Client: A proline in one of the target's loops sits among aromatic and aliphatic side chains of my antibody Fv. What surrounds it? The target is a PASTA domain-containing protein from Nakamurella, possibly a single domain of it.

Target sequence: MSRTVVTVPDVVGAGYADARRVAVAAGLLVVGVAPDGTPVPDDSAGLVVEQDPLPGEALRAGDTLQLRVGRPPGGDREPRDPDPLTHTGHGVPTDPPAERTDPDDDPDLVPA

Starting design: VH: QVQLQQSGPDVVRPGVSVKISCKGSGYTLDFHLFHWVKQSHAKSLEWIGVINFGNGDTKYNQKFKGKAAITVDKSSSTAYLELARLTSEDSAIYYCASWDLETNSMYWGQGTSVTVSS VL: DIVLTQSPATLSVTPGDSVSLSCRASQTISFFLHWYQQKSHESPRLLIKYASLSASGIPSRFSGSGSGTDFTLSINSVETEDFGMYFCQQSKSYPYTFGAGTKLELK

The predicted pose of the binder on its target:
């Protein structure tokens, strides 16, 4: 078969930039949307409040992961680290540790 | 900054094959999706398919299955489109276009004219 | 396959005019609609991605709007360098498809 199956990463609660980096590393196209559903620039600030498809579902490489980007609430919380869900089996982990250790203490932005 | 250089024009007889190259200049293309697009005489554009440069995975427009084969050579930073069993309906300009997953930017080659004449 | 219908087929304008180009999809494509410019004897160039986001380096006189099935490319104050073909393309469903184009030409 000519298509690699990609397990959709778990990125809700992560900063949009970090979520984007993890999804791109998995080979996915990423589009961010504002709460009203309009697309936002790739460098937008904010936290991922929803994703489609859901974590753990299957896509093919080059397919799109859609991320809803919310504004951070006030305060000093930091985003959580995104979870690539790549640690399921038979290989060496592919995640670089340093990029995964950025601050992540902002737990939620915009519940539904 | 990716620049895409395509191979030069081909004039071929019906029934033969042609292989078009699309060379990316710069560093790694591992997070690039290379698309191939046909533009026929009436200016209409048709998507042929895509290849993930990093892992070689492909997706084809069903209309071009059996006609088109898309491949990459990582060592030369080149994507290829092979067109088989050419007929006059295959005469067109063929473009490669690269979508960079990291920047969501798109780059187009200059196009390759294929003319099928008897 | 998703059909994209562009109108008008030809739009004749004087530099300085503001214009709108239409693209209608045969079924909903959400915001997965992109606009390209192709000048005579050139490759296409991406203008607008995802219905409304400007591609890198595109002049601000180009803007896009719409979602679902109805999409618009707007050019505010057309310049002489803008003449050429404009195509819409959807990426919601495989195969990706293009509209037949709108020709923007000098009146």
């Amino acid at each position: 078969m000519s298509r690699t199956v990609v397990t959709v990463p778990d990125v809700v609660g992560a900063g949009y930039a970090d979520a984007r980096r993890v999804a791109v590393a998995a080979g996915l196209l990423v589009v961010g949307v504002a709460p009203d559903g309009t697309p936002v620039p790739d460098d937008s600030a904010g936290l991922v409040v929803e994703q489609d498809p859901l974590p753990g579902e299957a896509l093919r490489a080059g397919d799109t992961l859609q991320l809803r980007v919310g504004r951070p609430p006030g305060g000093d919380r930091e985003p959580r680290d995104p979870d690539p869900l790549t640690h399921t089996g038979h290989g060496v982990p592919t995640d670089p540790p340093a990029e995964r250790t950025d601050p992540d203490d902002d737990p939620d932005l915009v519940p539904a | 900054q990716v620049q895409l250089q395509q191979s030069g024009p081909d004039v071929v007889r019906p029934g033969v094959s042609v292989k078009i190259s699309c060379k990316g200049s710069g560093y790694t293309l591992d997070f690039h999706l290379f698309h191939w697009v046909k533009q026929s005489h009436a200016k209409s554009l048709e998507w042929i398919g895509v290849i993930n440069f990093g892992n070689g995975d492909t997706k084809y427009n069903q209309k071009f299955k059996g006609k088109a084969a898309i491949t990459v050579d990582k060592s030369s930073s080149t994507a290829y489109l092979e067109l088989a069993r050419l007929t006059s309906e295959d005469s067109a300009i063929y473009y490669c276009a690269s979508w960079d997953l990291e920047t969501n930017s798109m780059y187009w080659g200059q196009g390759t004219s294929v003319t099928v004449s008897s | 396959d998703i059909v994209l219908t562009q109108s008008p087929a030809t739009l004749s304008v004087t530099p300085g005019d503001s214009v709108s180009l239409s693209c209608r999809a045969s079924q909903t494509i959400s915001f997965f609609l992109h606009w390209y410019q192709q000048k005579s004897h050139e490759s296409p160039r991406l203008l607008i991605k995802y219905a409304s986001l400007s591609a890198s380096g595109i002049p601000s006189r180009f803007s896009g709007s719409g979602s679902g099935t109805d999409f618009t490319l707007s050019i505010n104050s057309v310049e002489t360098e803008d003449f050429g073909m404009y195509f819409c393309q959807q990426s919601k469903s495989y195969p990706y498809t293009f509209g037949a184009g709108t020709k923007l030409e000098l009146k």

Consultant: That is target P39. I mark antibody residues HC or LC, for heavy or light chain, and number each chain sequentially. The LC covers P39 and the target's strand residues V31 and V33, while the HC lies against target G27 to L29 and hydrogen bonds with T4, R20, V30 and D42. Every structure and every effect on binding here is computed by a predictive model, not measured.

Client: What does LC K49Q do in the first trial?

Consultant: Predicted binding is much weaker. This framework lysine forms a salt bridge with target D42, and the glutamine variant cannot be placed reliably on the target. Losing the positive charge beside that aspartate is a plausible cause. The starting design remains our baseline, the best so far.

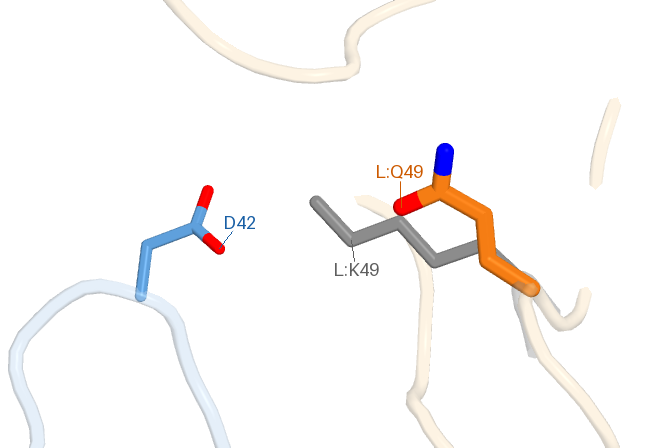
LC K49Q is shown beside target D42, with the old side chain gray, the new one orange and target residues blue. Dashes in these pictures mark polar contacts in a single prediction; the discussion ignores those that don't recur across predictions.

Client: How does HC F31H fare?

Consultant: The modelled interface deteriorates sharply. The phenylalanine in CDR-H1 rests against target A25, whereas histidine yields no trustworthy arrangement of the complex. A more polar ring may be a poor partner for that small nonpolar side chain.

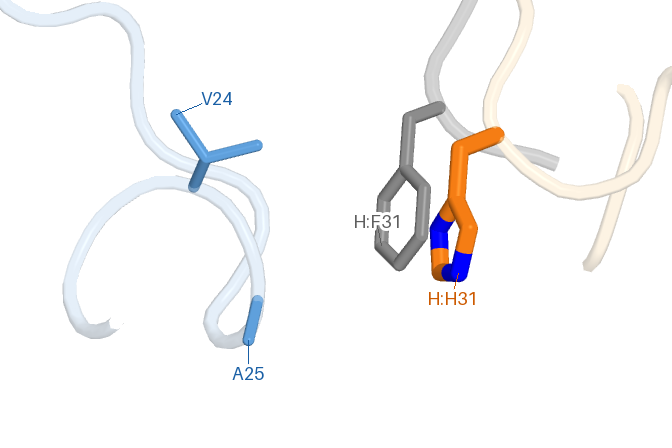
HC F31H is laid onto the earlier design's pose, near target V24 and A25.

Client: And HC F31L?

Consultant: Predicted binding is improved, and this becomes the baseline. The contact with target A25 gives way to a light touch on V24 and G27. The antibody also shifts, taking HC K59 away from the similarly charged target R3. Leucine may help by staying nonpolar while allowing a position with less repulsion.

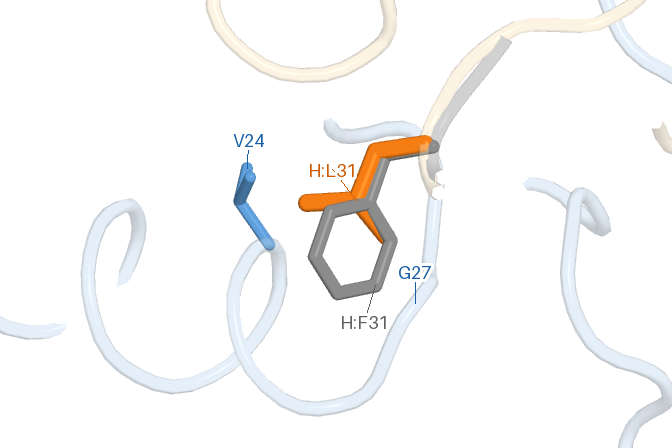
HC F31L appears with target V24 and G27, the old binder laid onto the new pose.

Client: What happens with LC Y94R?

Consultant: It is expected to reduce affinity greatly. The CDR-L3 tyrosine has no consistent partner, and arginine only grazes the target's acidic D104, D105 and D106. Meanwhile the antibody moves, HC E102 leaves target V24, and HC N104 loses its hydrogen bond to the target V30 backbone. A loose approach to opposite charges seems not to repay those losses.

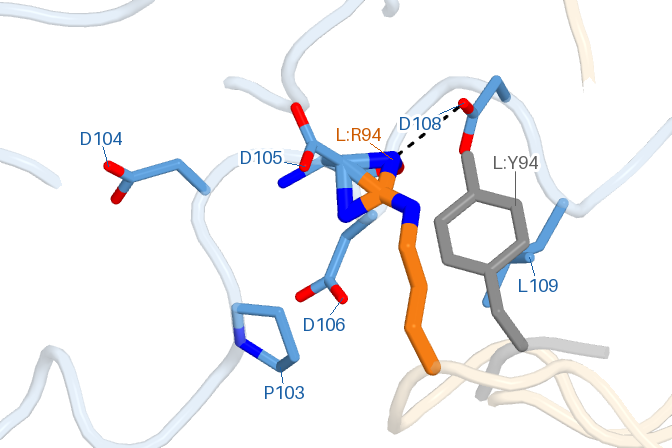
LC Y94R is drawn with target residues including D104, D105 and D106.

Client: What about the replacement HC T58D?

Consultant: Predicted binding is essentially unchanged, so it is not kept. In CDR-H2, threonine skims target M1, and aspartate settles against it as the pose adjusts. Closer contact with the end of the target chain apparently adds little.

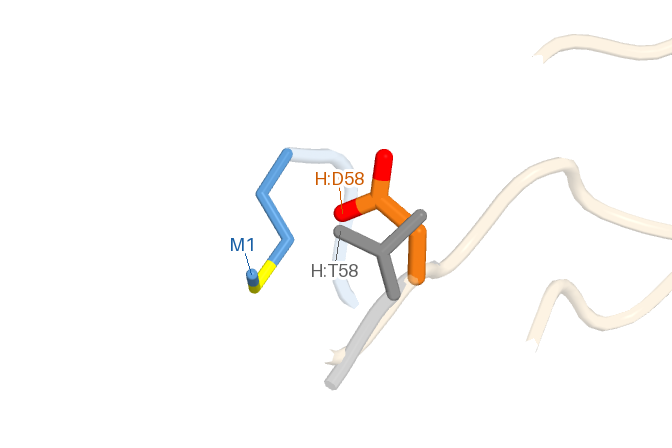
HC T58D is shown next to target M1.

Client: And its neighbour, with HC D57Y?

Consultant: Predicted binding is greatly reduced. Aspartate lies against target R3, while tyrosine instead contacts T4, R60 and A61 and hydrogen bonds to R60. HC L33 also gains contact with target L29, but HC N104 loses its bond to the target V30 backbone. The additions may not make up for that bond and for removing a negative charge near arginines.

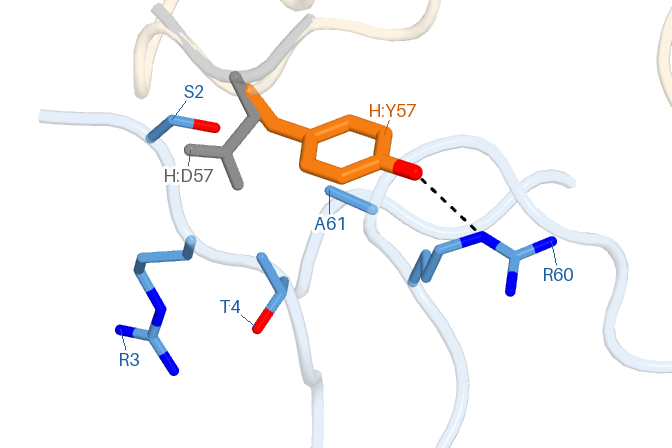
HC D57Y appears with target R3, T4, R60 and A61, the old binder laid onto the new pose.

Client: What does the trial of LC F31N give?

Consultant: Much weaker predicted binding. This CDR-L1 phenylalanine spreads over target V31, V33, P39 and Q66, and with asparagine the placement of the antibody becomes uncertain. A small polar amide probably cannot cover that largely hydrophobic patch as a ring does.

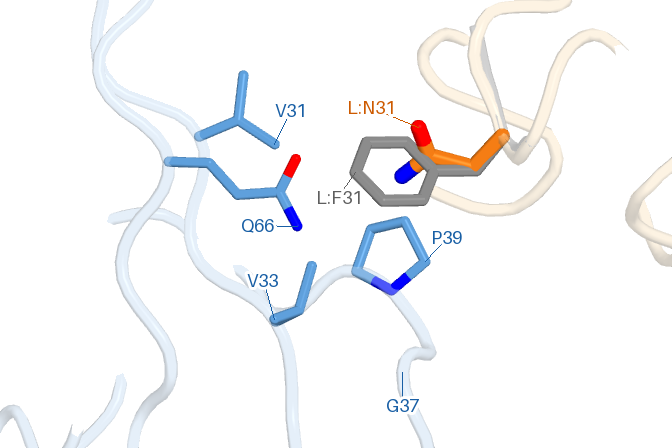
LC F31N is laid onto the earlier design's pose, among target V31, V33, P39 and Q66.

Client: How does LC L53F compare with the baseline?

Consultant: The modelled interface deteriorates badly. Both side chains at this CDR-L2 position contact target P39, V40 and P41. With phenylalanine, however, the antibody shifts, parting LC F31 from target Q66 and breaking the bond from HC N104 to the target V30 backbone. The larger ring seems to fit only at the expense of contacts elsewhere.

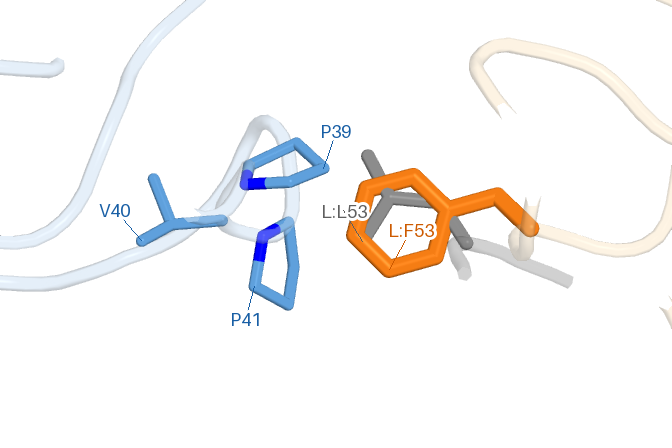
LC L53F is shown against target P39, V40 and P41.

Client: What follows from HC L33P?

Consultant: Predicted binding is weaker. Leucine in CDR-H1 sits against target G62, but proline makes no lasting contact, and HC E102 comes away from target V24. Proline has less reach and restricts the backbone, either of which could contribute.

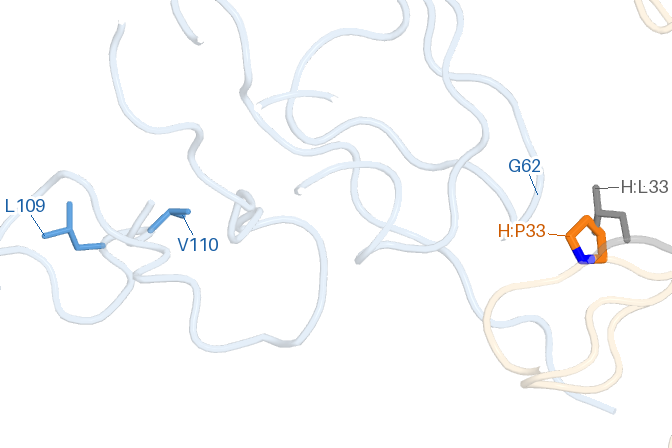
HC L33P is drawn with target G62, L109 and V110.

Client: What about LC S91V?

Consultant: It is expected to enhance affinity, and it joins HC F31L in the baseline. Neither serine nor valine at this CDR-L3 position consistently touches the target, so the contacts do not explain the gain. The pose does change, and valine might act indirectly by altering how the antibody's own loops pack.

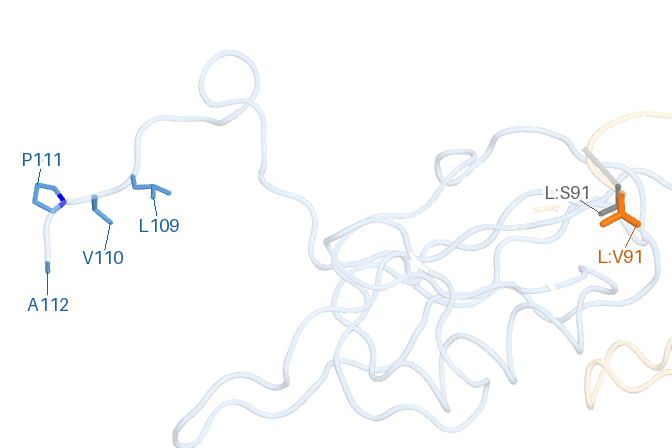
LC S91V is shown with target L109, V110, P111 and A112.

Client: On that baseline, how does HC L31N fare?

Consultant: Predicted binding is far weaker. Leucine brushes target V24 and G27, and asparagine only V24. LC K49 regains a salt bridge to target D42 that has slackened in the baseline, but this does not rescue the variant. Together with the histidine result, this suggests that HC position 31 prefers a nonpolar side chain.

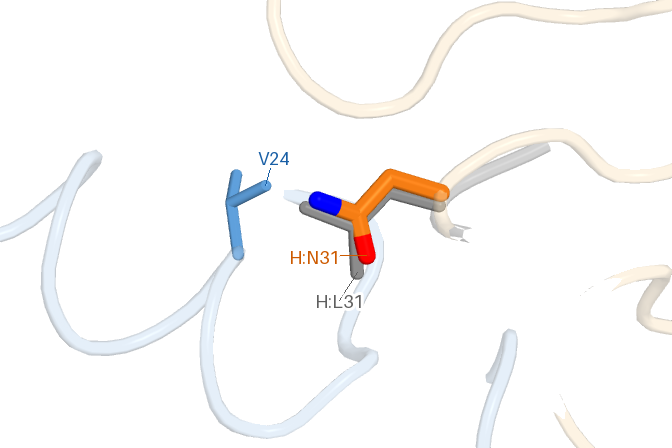
HC L31N appears beside target V24, the old binder laid onto the new pose.

Client: What does HC D57N do?

Consultant: A large drop in affinity is predicted. In this baseline, aspartate rests on target R3 and hydrogen bonds to the T4 backbone, whereas asparagine merely lies against T4. As the antibody moves, HC N55 loses its bond to target T4 and LC L53 leaves target P41, although LC Y94 gains a hydrogen bond to target D63. Since both tyrosine and the similarly sized asparagine fare poorly, the negative charge probably matters.

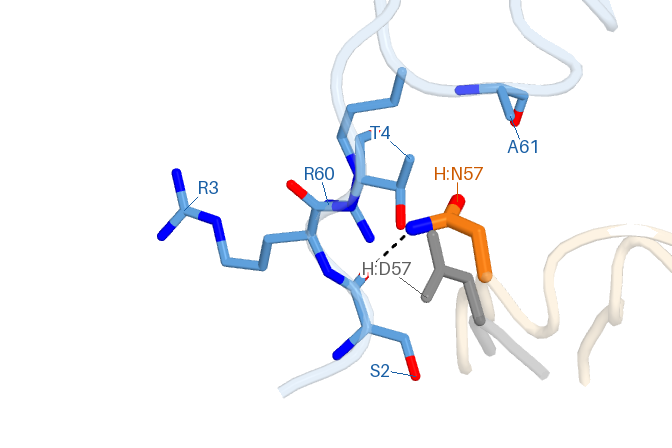
HC D57N is drawn among target S2, R3, T4, R60 and A61.

Client: And the replacement LC F31Y?

Consultant: Predicted binding stays about level, so phenylalanine is retained. Tyrosine covers the same target V31, V33, P39 and Q66 and adds a hydrogen bond to Q66, while HC D57 loses contact with target R3. The ring appears to do the work, and the extra bond may simply replace one made with water.

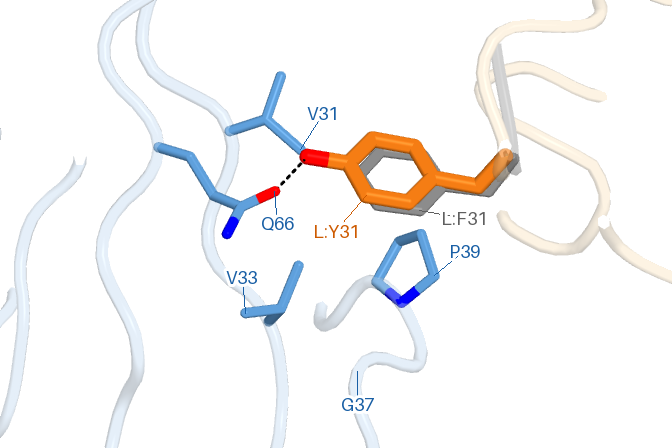
LC F31Y is shown with target V31, V33, P39 and Q66.

Client: How does the LC K49Y trial turn out?

Consultant: Predicted binding is sharply reduced. Lysine only just reaches target D42 in this baseline, yet tyrosine leaves no dependable model of the complex. As with glutamine, the lost charge may be responsible, since attraction can persist without a close salt bridge.

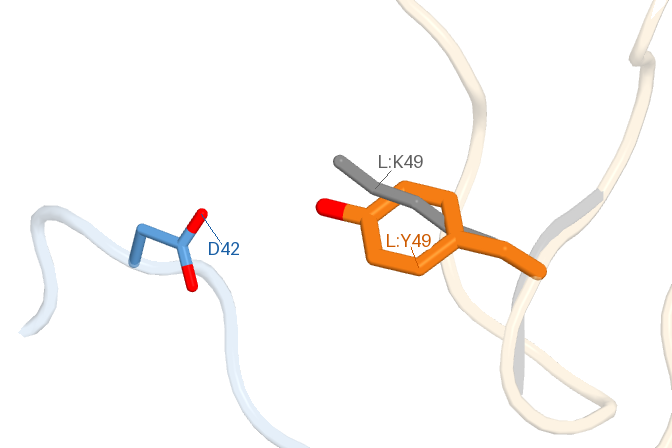
LC K49Y is laid onto the earlier design's pose, beside target D42.

Client: What is the effect of HC N52L?

Consultant: The modelled interface holds about even, and the baseline stands. Asparagine in CDR-H2 lightly touches target A61 and G62, and leucine only A61. A shift gives HC K59 a salt bridge with target D63, but HC N55 no longer nestles against target T4, nor HC D57 against target R3. These changes may cancel.

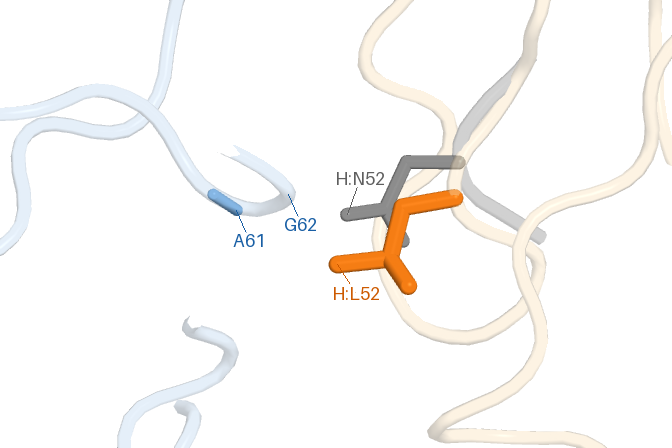
HC N52L is drawn near target A61 and G62.

Client: What happens with LC Y50P?

Consultant: Expected affinity falls steeply. The CDR-L2 tyrosine lies over target V31 and P39, and the proline variant finds no convincing position on the target. Removing the ring probably uncovers that hydrophobic surface, and proline may also distort the loop.

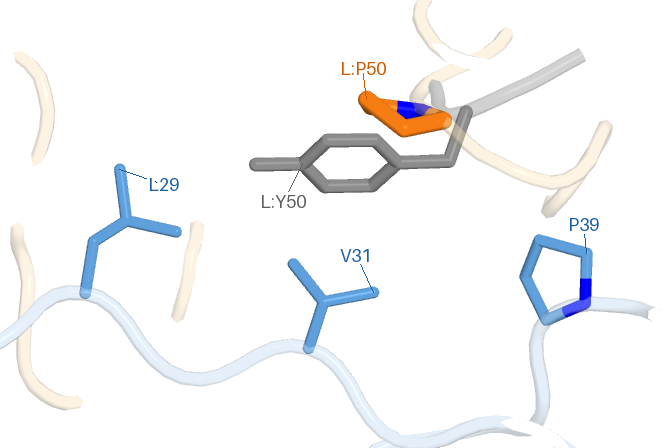
LC Y50P is laid onto the earlier design's pose, with target L29, V31 and P39.

Client: And LC F32H?

Consultant: There is little change in predicted binding, and it is not carried forward. This CDR-L1 phenylalanine only skirts target T64 and Q66, while histidine has no stable contact. The pose moves and HC D57 slips off target R3. The position seems peripheral, unlike its neighbour LC F31.

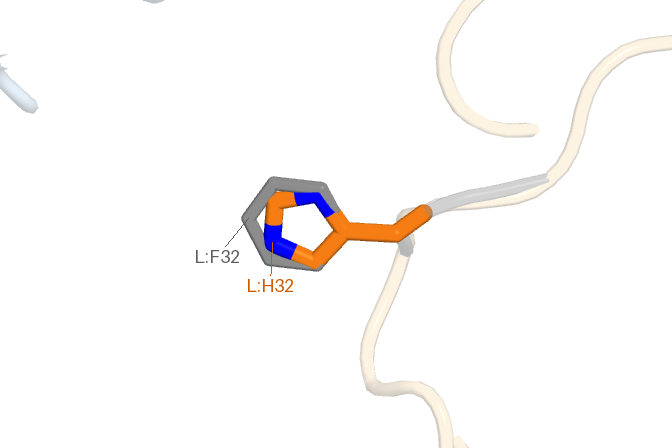
LC F32H is shown with the old binder laid onto the new pose and no target residue close enough to draw.

Client: Which design comes out best overall?

Consultant: The one combining HC F31L/LC S91V. Its predicted binding is much stronger than that of the starting design, and its interface is modelled with confidence.

Final design: VH: QVQLQQSGPDVVRPGVSVKISCKGSGYTLDLHLFHWVKQSHAKSLEWIGVINFGNGDTKYNQKFKGKAAITVDKSSSTAYLELARLTSEDSAIYYCASWDLETNSMYWGQGTSVTVSS VL: DIVLTQSPATLSVTPGDSVSLSCRASQTISFFLHWYQQKSHESPRLLIKYASLSASGIPSRFSGSGSGTDFTLSINSVETEDFGMYFCQQVKSYPYTFGAGTKLELK

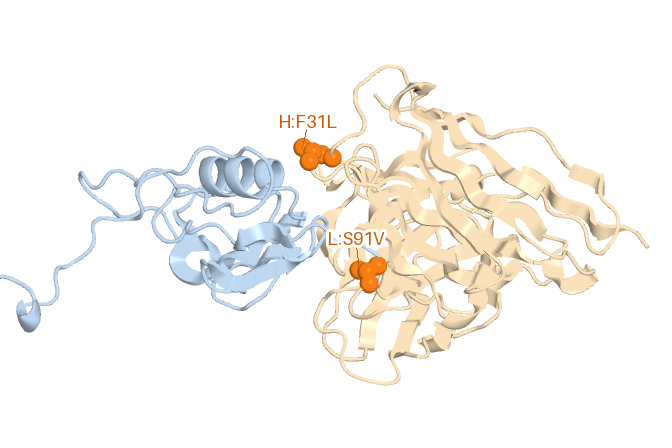
The whole final complex has the target in pale blue and the binder in pale orange, with HC F31L/LC S91V as orange spheres.

Client: So what does this target want from a binder?

Consultant: The predictions favor hydrophobic cover around target V31 and P39: phenylalanine or tyrosine at LC 31, tyrosine at LC 50, and leucine rather than a bulkier ring at LC 53. They also favor complementary charges, with LC K49 near target D42 and HC D57 near target R3 and T4.

The HC supplies the rest of the modelled interface. HC L33 meets target G62, HC N55 bonds to target T4, and HC L101 covers target G27 to L29. The backbones of HC L101 and E102 bond to target R20, and HC N104 bonds to target D42 and the V30 backbone. Of these, only HC L33 is probed directly, though several poorer variants lose the V30 bond.

The predicted gains come from modest aliphatic side chains with little or no direct contact, leucine at HC 31 and valine at LC 91. The predictions disfavor polar residues at HC 31, neutral ones at LC 49 or HC 57, proline at HC 33 or LC 50, and arginine at LC 94. They give little reason to pursue a new contact when it displaces existing ones.